# Designing a minibinder for the mycobacterial lipoprotein LpqH

Target, lipoprotein LpqH from Mycobacterium sp.: MHRLTGLWVVAALLGMTACSSGVPRAASPPRALAPGTIDVAINGQTVNTPRHAGCTRVGSYTAVAAGEGDSRLRAIANDAVGIKAVSVEITNVGGFTGSYLLNLQGDAEARVAGSTFQISGVANGYDTARPSFRATGDFRIQFAC

Starting binder, 63 residues: NHGGGDDEARRRWLKMMILKDIQEIEALQEMYKKKPGAEMTKEETKQKVLGLMDEIEALMKAQ

Folding the sequences together gives this model.
Amino acid sequence: MHRLTGLWVVAALLGMTACSSGVPRAASPPRALAPGTIDVAINGQTVNTPRHAGCTRVGSYTAVAAGEGDSRLRAIANDAVGIKAVSVEITNVGGFTGSYLLNLQGDAEARVAGSTFQISGVANGYDTARPSFRATGDFRIQFAC
Amino acid sequence: NHGGGDDEARRRWLKMMILKDIQEIEALQEMYKKKPGAEMTKEETKQKVLGLMDEIEALMKAQ
Repeated sequence: MHRLTGLWVVAALLGMTACSSGVPRAASPPRALAPGTIDVAINGQTVNTPRHAGCTRVGSYTAVAAGEGDSRLRAIANDAVGIKAVSVEITNVGGFTGSYLLNLQGDAEARVAGSTFQISGVANGYDTARPSFRATGDFRIQFAC
Repeated sequence: NHGGGDDEARRRWLKMMILKDIQEIEALQEMYKKKPGAEMTKEETKQKVLGLMDEIEALMKAQ
């Protein structure tokens, strides 16, 4: 009687256990952020700056602005009919400079949980070190007002 | 003399200008969505977005 699968089954179970403990569930909501803070990832890399942001609301629009030194990030969301990302402007953040503009260039979506917003998508622009060459930049921006 | 009232009136005026600029930007974005490749509309929209973000920064500093 050839039982070829016994040792492989044990290894598979260990793999599932490690995967469960090492990877957060994808459906988890964004973690709440302290008011006045921002968390930015560009092309999958969390950046150190900016970390602080100012917010304002005008009608159904929420705007965020952040920046330190030569780095700047600004974004707008609208929640009049479900939350939508209206614009994202990235200047020298994570080595990327570019923008998303609703119905014009790039692509983005927005979520809100409590006082924490998440805007994520793809901006058109360039690597800041190589401004003559067009590139896209994946972004994920979380901020709290 | 109403220091708080003057500041509030300035903030209200900035909010009104921001909403007007947003409406113009959305109208331009809808035009470009229907006619992709209209480079003059794309450039006009970008310039208005830059102006809008300057107004928002002015409002943030006024608060």

All structures and outcomes described here were predicted by computation, and none was measured in an experiment.

1. The first candidate carried M53->P and was predicted to diminish binding relative to the reference, the best design so far and at this point the starting binder. M53, in the binder's second helix, had rested against target residues R74, S87 and E89. With proline, the binder could not be placed reliably. Proline lacks the backbone NH that a helix uses for hydrogen bonding, so it probably distorted this stretch. The mutation was discarded.

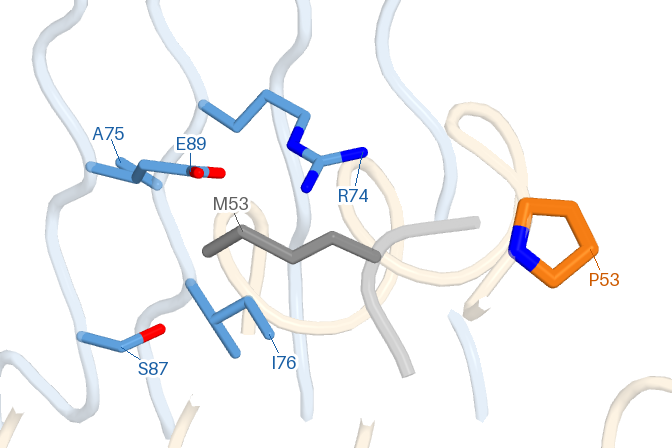
M53->P laid onto the earlier design's pose near target R74, I76, S87 and E89, with the old side chain gray, the new one orange and target residues blue. In every panel, a dashed line is a polar contact in that particular model; only those that persist from model to model count as bonds in the text.

2. E57->V was predicted to be neutral. The glutamate, also in helix 2, had formed salt bridges with target R72 and R74. Valine gave these up but still lay against R74, whose long side chain offers a nonpolar surface as well as a charge. These bridges seemed dispensable on their own, and the reference stayed as it was.

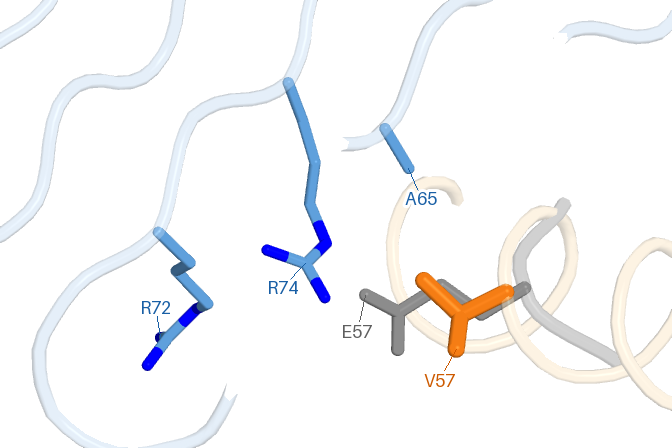
E57->V beside target A65, R72 and R74.

3. D54->G together with E57->A was disfavored by the calculation. In the reference, binder D54 had paired with target R74, and E57 with both R72 and R74. The candidate had no dependable binding position and was dropped. Removing both acids may have left the arginines without partners, and glycine may have loosened the helix, but the two effects could not be separated.

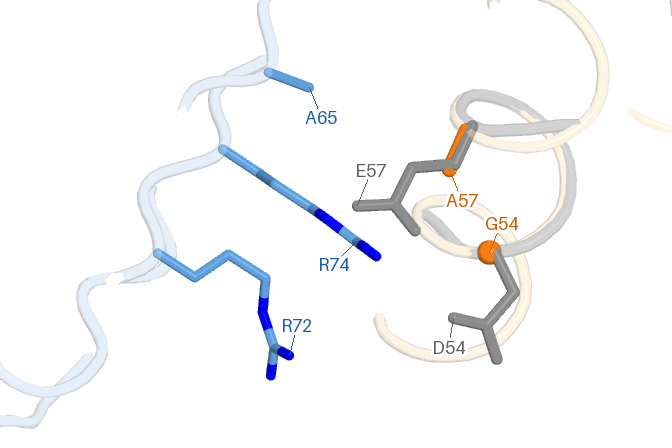
E57->A and D54->G with target A65, R72 and R74.

4. With E26->S, predicted affinity was essentially unchanged. E26, in the binder's first helix, had accepted a hydrogen bond from target Y61, whereas the shorter serine only grazed that ring. The bond apparently contributed little in this design, and the reference kept its glutamate.

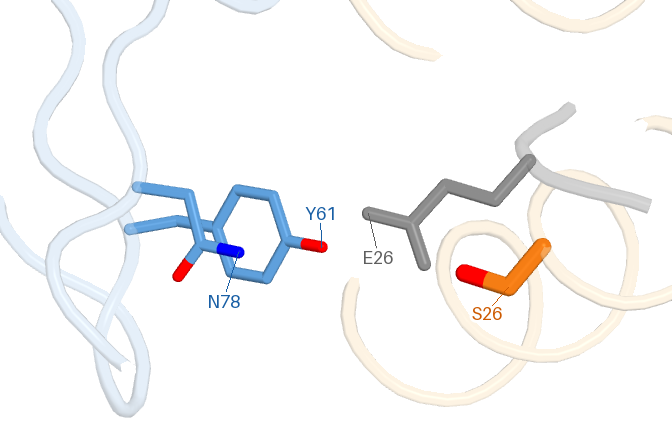
E26->S near target Y61 and N78.

5. E26->H was likewise predicted to be neutral and was not adopted. Histidine can form hydrogen bonds, but here it made no lasting contact with the target. Once again the link to target Y61 disappeared at no evident cost.

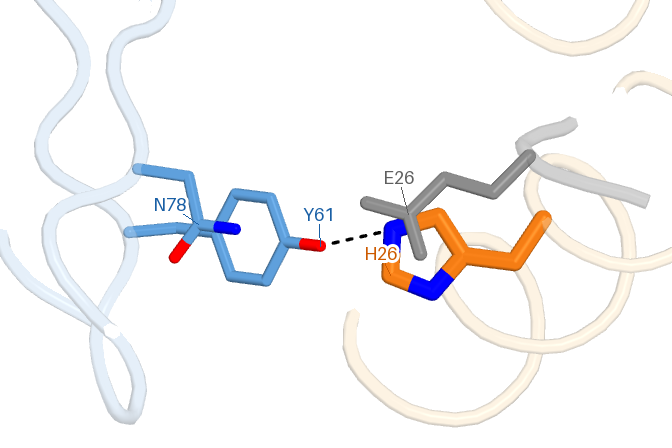
E26->H near target Y61 and N78.

6. The pair K20->R and T45->V was neither favored nor disfavored by the calculation. Binder position 20, in helix 1, stayed clear of the target with either basic residue. In helix 2, valine leaned on the target's loop residue L104 just as threonine had. The two side chains have nearly the same shape, which probably mattered more here than the hydroxyl. Neither mutation was kept.

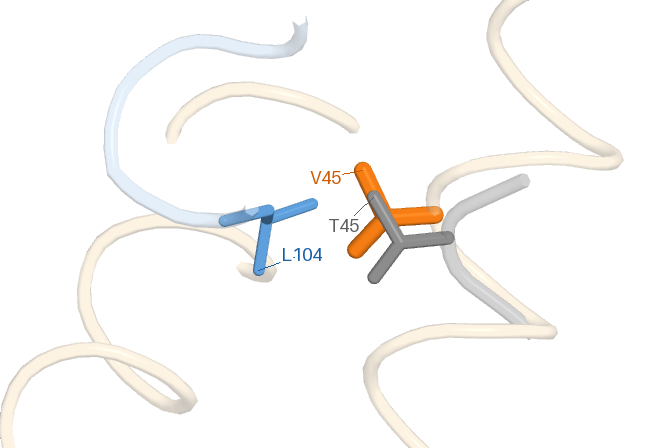
T45->V next to target L104.

7. E26->Y left predicted binding about where it was. Tyrosine lost the glutamate's hydrogen bond to target Y61 and found no consistent contact in its place. An aromatic ring near another aromatic ring did not guarantee stacking, and the reference was retained.

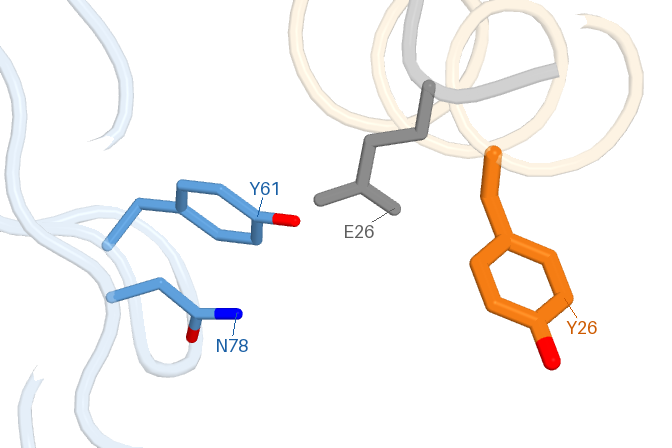
E26->Y near target Y61 and N78.

8. The calculation was indifferent to K15->M. The lysine in helix 1 had only brushed target V58, while methionine settled against it. A nonpolar side chain suits a valine neighbor, but this added contact was apparently too minor to matter. The mutation was set aside.

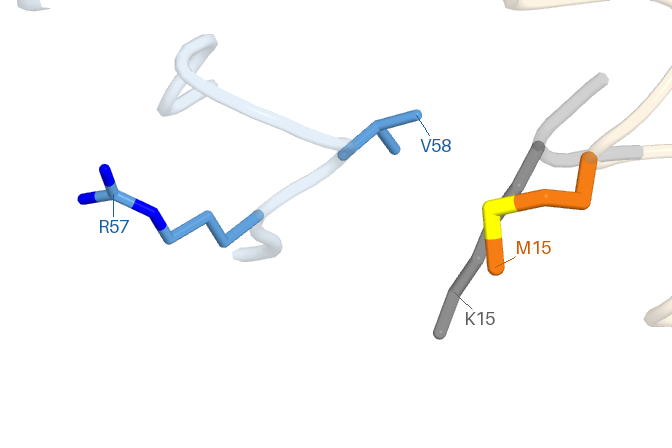
K15->M beside target R57 and V58.

9. Combining K15->Y with K42->E was predicted to be neutral. The tyrosine lay against target V58 and hydrogen-bonded to the backbone of target G59. In helix 2, however, glutamate kept little of the contact that K42 had made with target L104. A gain and a loss may have canceled, or both may have been unimportant. The reference did not change.

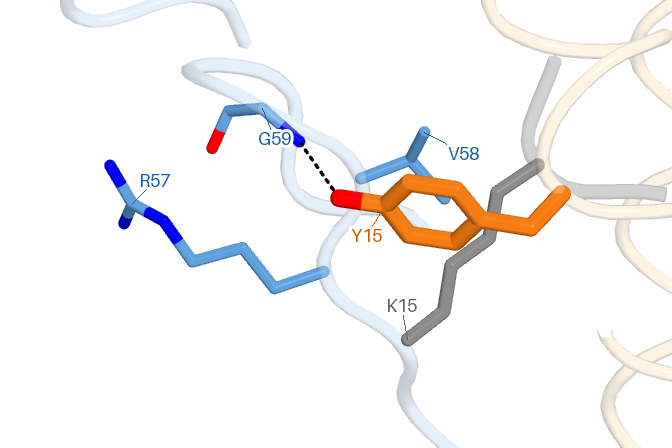
K15->Y with target R57, V58 and G59.

10. L19->W made no appreciable difference to predicted affinity. The leucine in helix 1 had touched target V58, but tryptophan held no regular contact with the target. Greater bulk thus failed to enlarge the interface at this position, and the candidate was passed over.

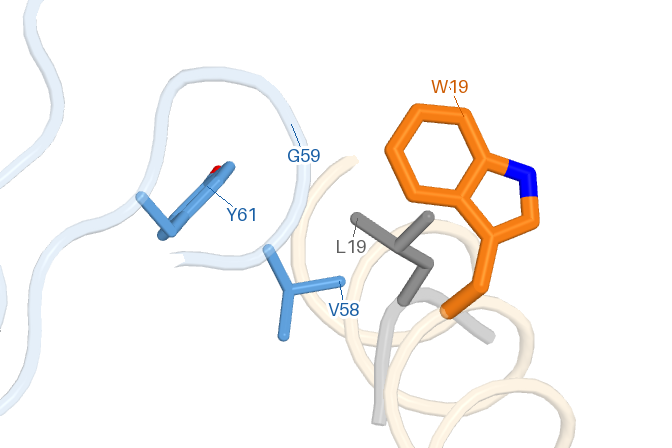
L19->W near target V58, G59 and Y61.

11. D54->A with M60->I was also predicted to be neutral and was not carried forward. Alanine gave up the salt bridge to target R74. Near the end of helix 2, isoleucine kept methionine's contacts with target G54, C55, T56 and A65 but lost those with A63 and V64. Read with candidates 2 and 3, this suggested that either binder acid could be spared while the other remained, although the glycine in candidate 3 left that uncertain.

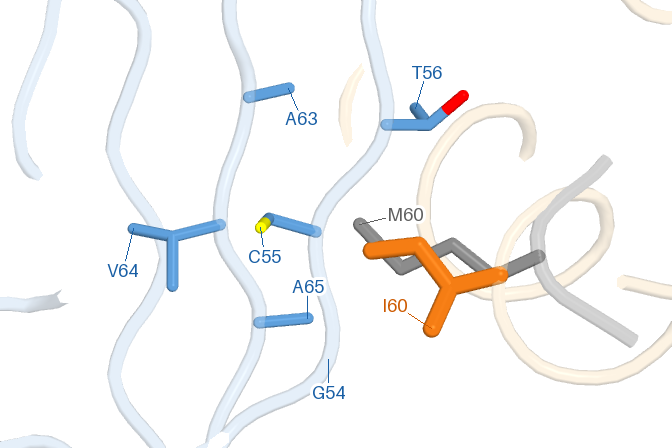
M60->I among target G54, C55, T56, A63, V64 and A65.

12. K15->R together with I22->F was predicted to boost binding greatly. Arginine lay against target V58, which lysine had scarcely reached. In helix 1, I22 had contacted only target Y61, whereas phenylalanine spanned V58, Y61, A63 and I76, a largely nonpolar patch on the target's strands that suits a broad, flat ring. The surrounding interface shifted too. Binder E26 gained a hydrogen bond to target N78, a salt bridge with K84 and closer contact with Y61. Meanwhile binder Q29 lost its bond to the backbone of target L102, and binder V49 and L52 parted from target L101 and I76, respectively. The ring looked the likelier cause of the improvement, but this candidate alone could not show that. It became the reference, with both mutations.

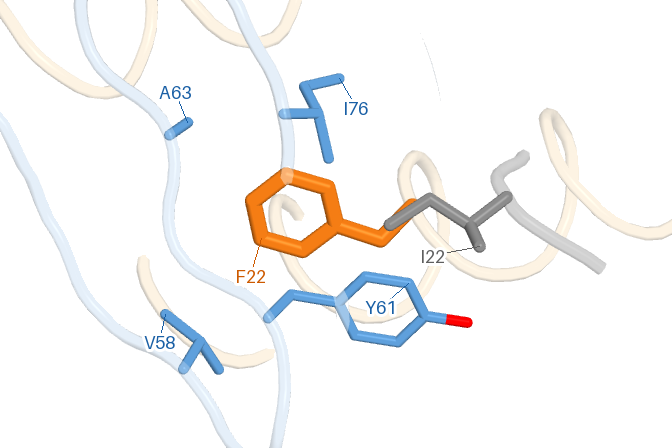
I22->F with target V58, Y61, A63 and I76.

13. Predicted affinity was much lower with F22->I and L50->K. Isoleucine again reached only target Y61. In helix 2, L50 had rested against target E89, and lysine hardly met either E89 or R74, so the opposite charges of K50 and E89 produced no salt bridge. Binder V49 and L52 regained their old contacts and M53 reached target I76, but binder E26 lost target N78, K84 and V86. The partial return to the earlier arrangement, with R15 still present, pointed to position 22, though K50 may have contributed. The candidate was rejected.

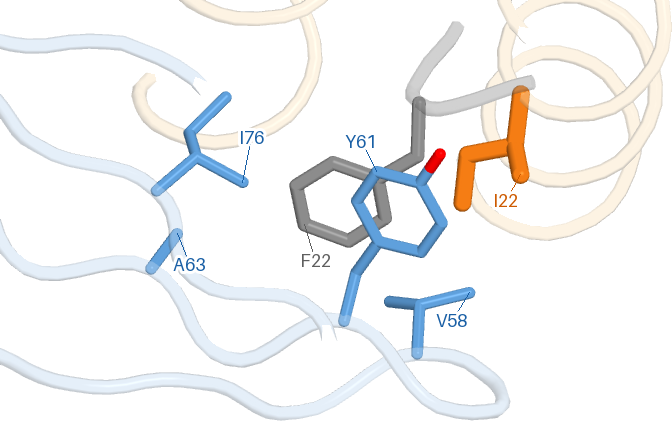
F22->I with target V58, Y61, A63 and I76.

14. F22->V alone was predicted to be strongly deleterious. Valine touched target Y61 but left V58, A63 and I76. Binder L52 and I56 moved onto part of the vacated surface, while binder E26 lost target K84 and V86, and binder Q29 lost a hydrogen bond to the V86 backbone. This single mutation isolated the value of F22, which was retained. Being hydrophobic was evidently insufficient, and the side chain seemed to need the size and shape to cover the patch.

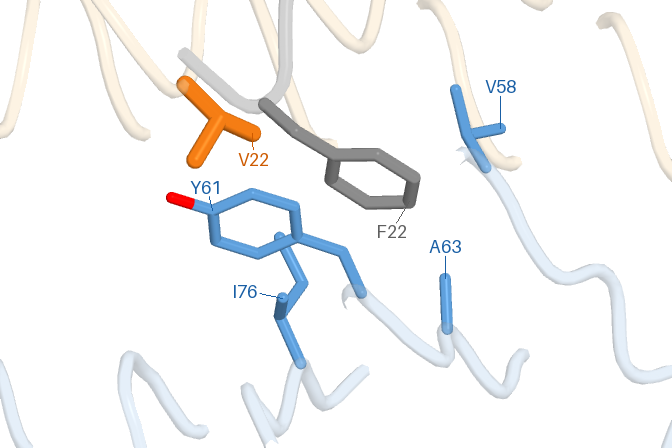
F22->V with target V58, Y61, A63 and I76.

15. R15->G with M53->Q was predicted to be neutral. Glycine nearly abandoned target V58, further suggesting that R15 had not driven the gain in candidate 12. Glutamine exchanged methionine's nonpolar contacts with target R74 and S87 for contact with I76 and hydrogen bonds to S87 and E89. This partly polar surface thus appeared to accept either side chain, consistent with proline's problem having been its backbone. The reference stood.

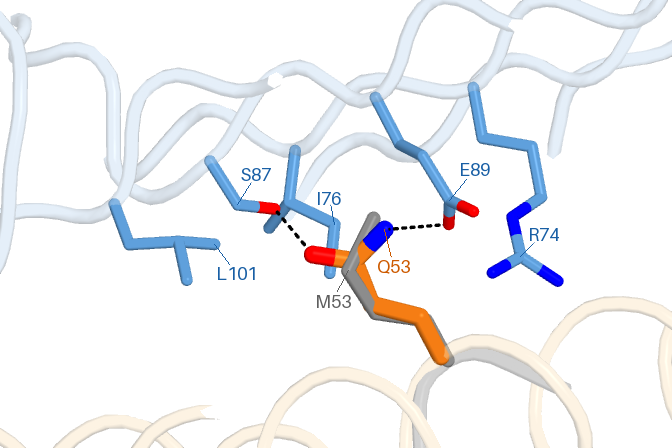
M53->Q with target R74, I76, S87, E89 and L101.

16. The calculation strongly disfavored E26->S combined with Q29->R. In the reference, E26 had hydrogen-bonded to target Y61 and N78, paired with K84 and touched V86. One helical turn away, Q29 had bonded to the backbone of target V86 and lain against L102. The candidate yielded no trustworthy bound structure and was discarded. Serine had been harmless in candidate 4, but that was before E26 acquired its extra partners. The lost network, a bulky positive arginine in the vicinity of target K84, or both could have been responsible.

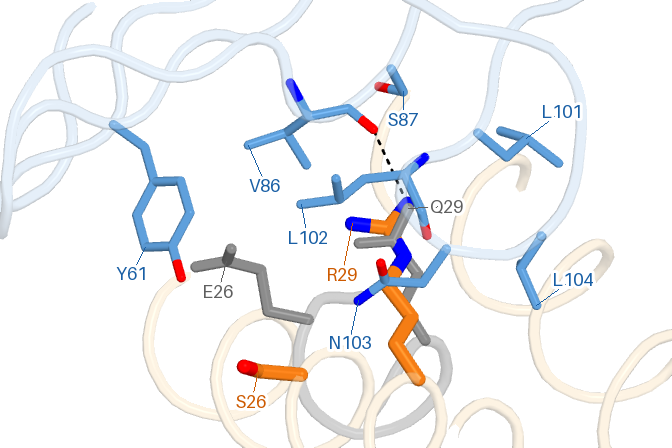
Q29->R and E26->S with target Y61, V86, S87 and L101 to L104.

17. D21->N was predicted to be beneficial. Neither aspartate nor asparagine at this helix 1 position made sustained contact with the target, so the contacts did not explain the result. Removing a negative charge beside F22 may have acted indirectly on the binder's own structure. The candidate became the new reference.

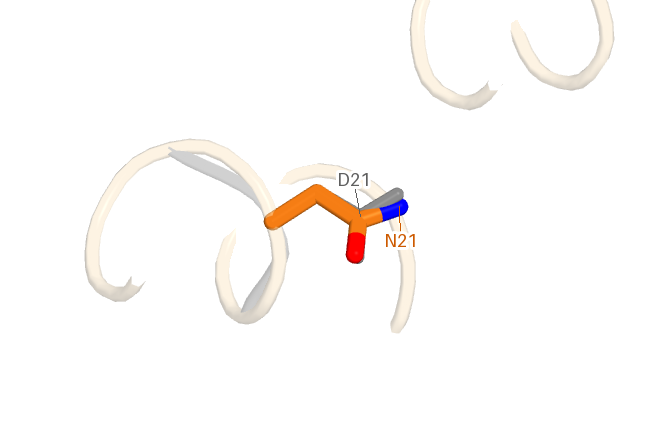
D21->N, with no target residue close enough to be drawn.

18. With Q23->M and E57->D, predicted affinity held level. Methionine in helix 1 made fuller contact with target Y61 than glutamine had. The shorter aspartate kept the salt bridge to target R72 and still touched R74, but lost the bridge to R74 and the contact with A65. The exchange brought no net advantage, and neither mutation was adopted.

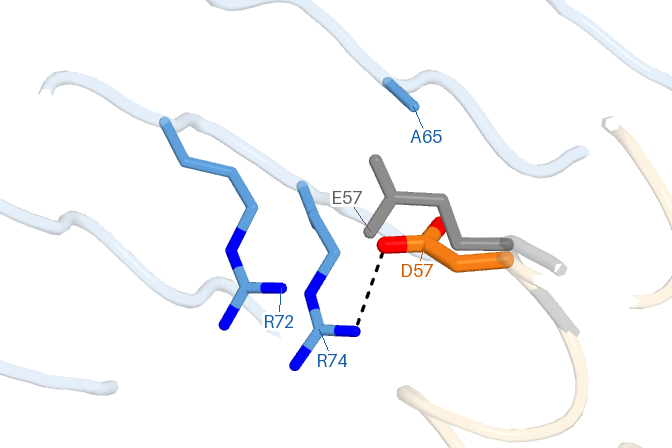
E57->D beside target A65, R72 and R74.

19. R15->K with E26->D was predicted to be neutral and left the reference in place. Lysine stayed against target V58 but lacked arginine's hydrogen bond to the backbone of target R57. Aspartate, one carbon shorter than glutamate, lost target N78, K84 and V86 and only skimmed Y61. The extensive E26 network was therefore apparently less important than it looked. This cast more suspicion on Q29->R in candidate 16, although aspartate, unlike serine, had preserved the negative charge.

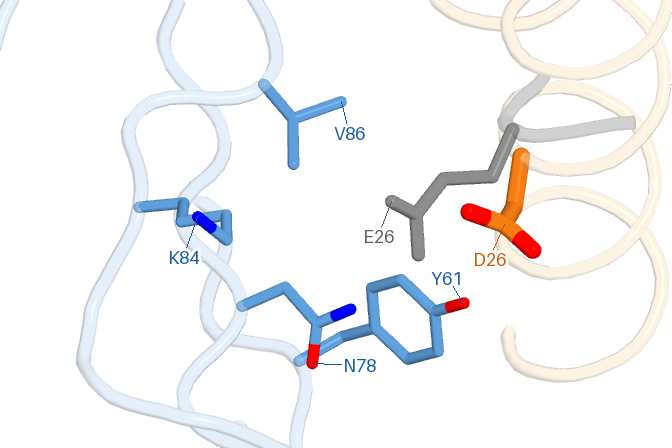
E26->D near target Y61, N78, K84 and V86.

The best design overall was candidate 17, which carried K15->R, D21->N and I22->F and was predicted to bind far better than the starting binder, with a confidently modelled interface.

Final binder: NHGGGDDEARRRWLRMMILKNFQEIEALQEMYKKKPGAEMTKEETKQKVLGLMDEIEALMKAQ

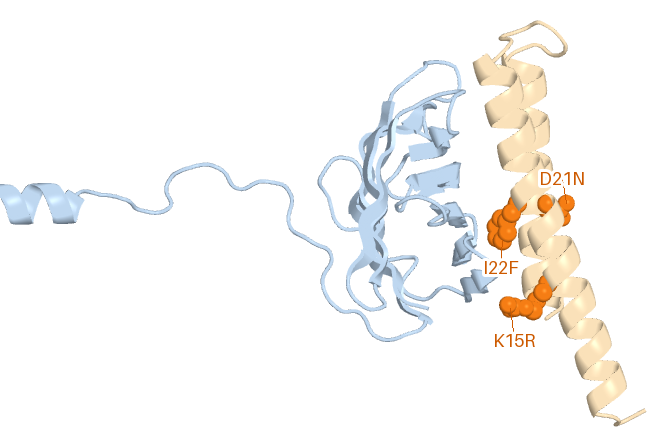
The whole final complex, with the target pale blue, the binder pale orange and the side chains that differ from the start shown as orange spheres.

Above all, the predictions favored a large aromatic side chain at binder position 22, covering target V58, Y61, A63 and I76. Phenylalanine served there, while smaller branched residues fell well short. Binder R15, I18 and L19 flanked it on target V58, but position 15 tolerated many side chains, and tryptophan at 19 added nothing. Away from the interface, asparagine was preferred to aspartate at 21, for reasons that remained unclear.

The favored designs also kept polar partners for the target's polar surfaces. Binder Q29 bonded to the backbone of target V86, beside an acid at 26 that could be glutamate or aspartate. At least one acid at binder positions 54 and 57 faced target R72 and R74. Methionine or glutamine suited binder position 53. Nonpolar contacts completed the interface, with binder Y32, K42, T45 and K46 around target L104, and methionine or isoleucine at binder position 60 against target C55 and T56.

The predictions argued against shrinking F22, placing proline at 53, replacing the acids at 54 and 57 with glycine and alanine together, and combining serine at 26 with arginine at 29. Extra contacts at the margins, as at binder positions 15 and 23, brought no predicted gain to compare with covering the nonpolar patch.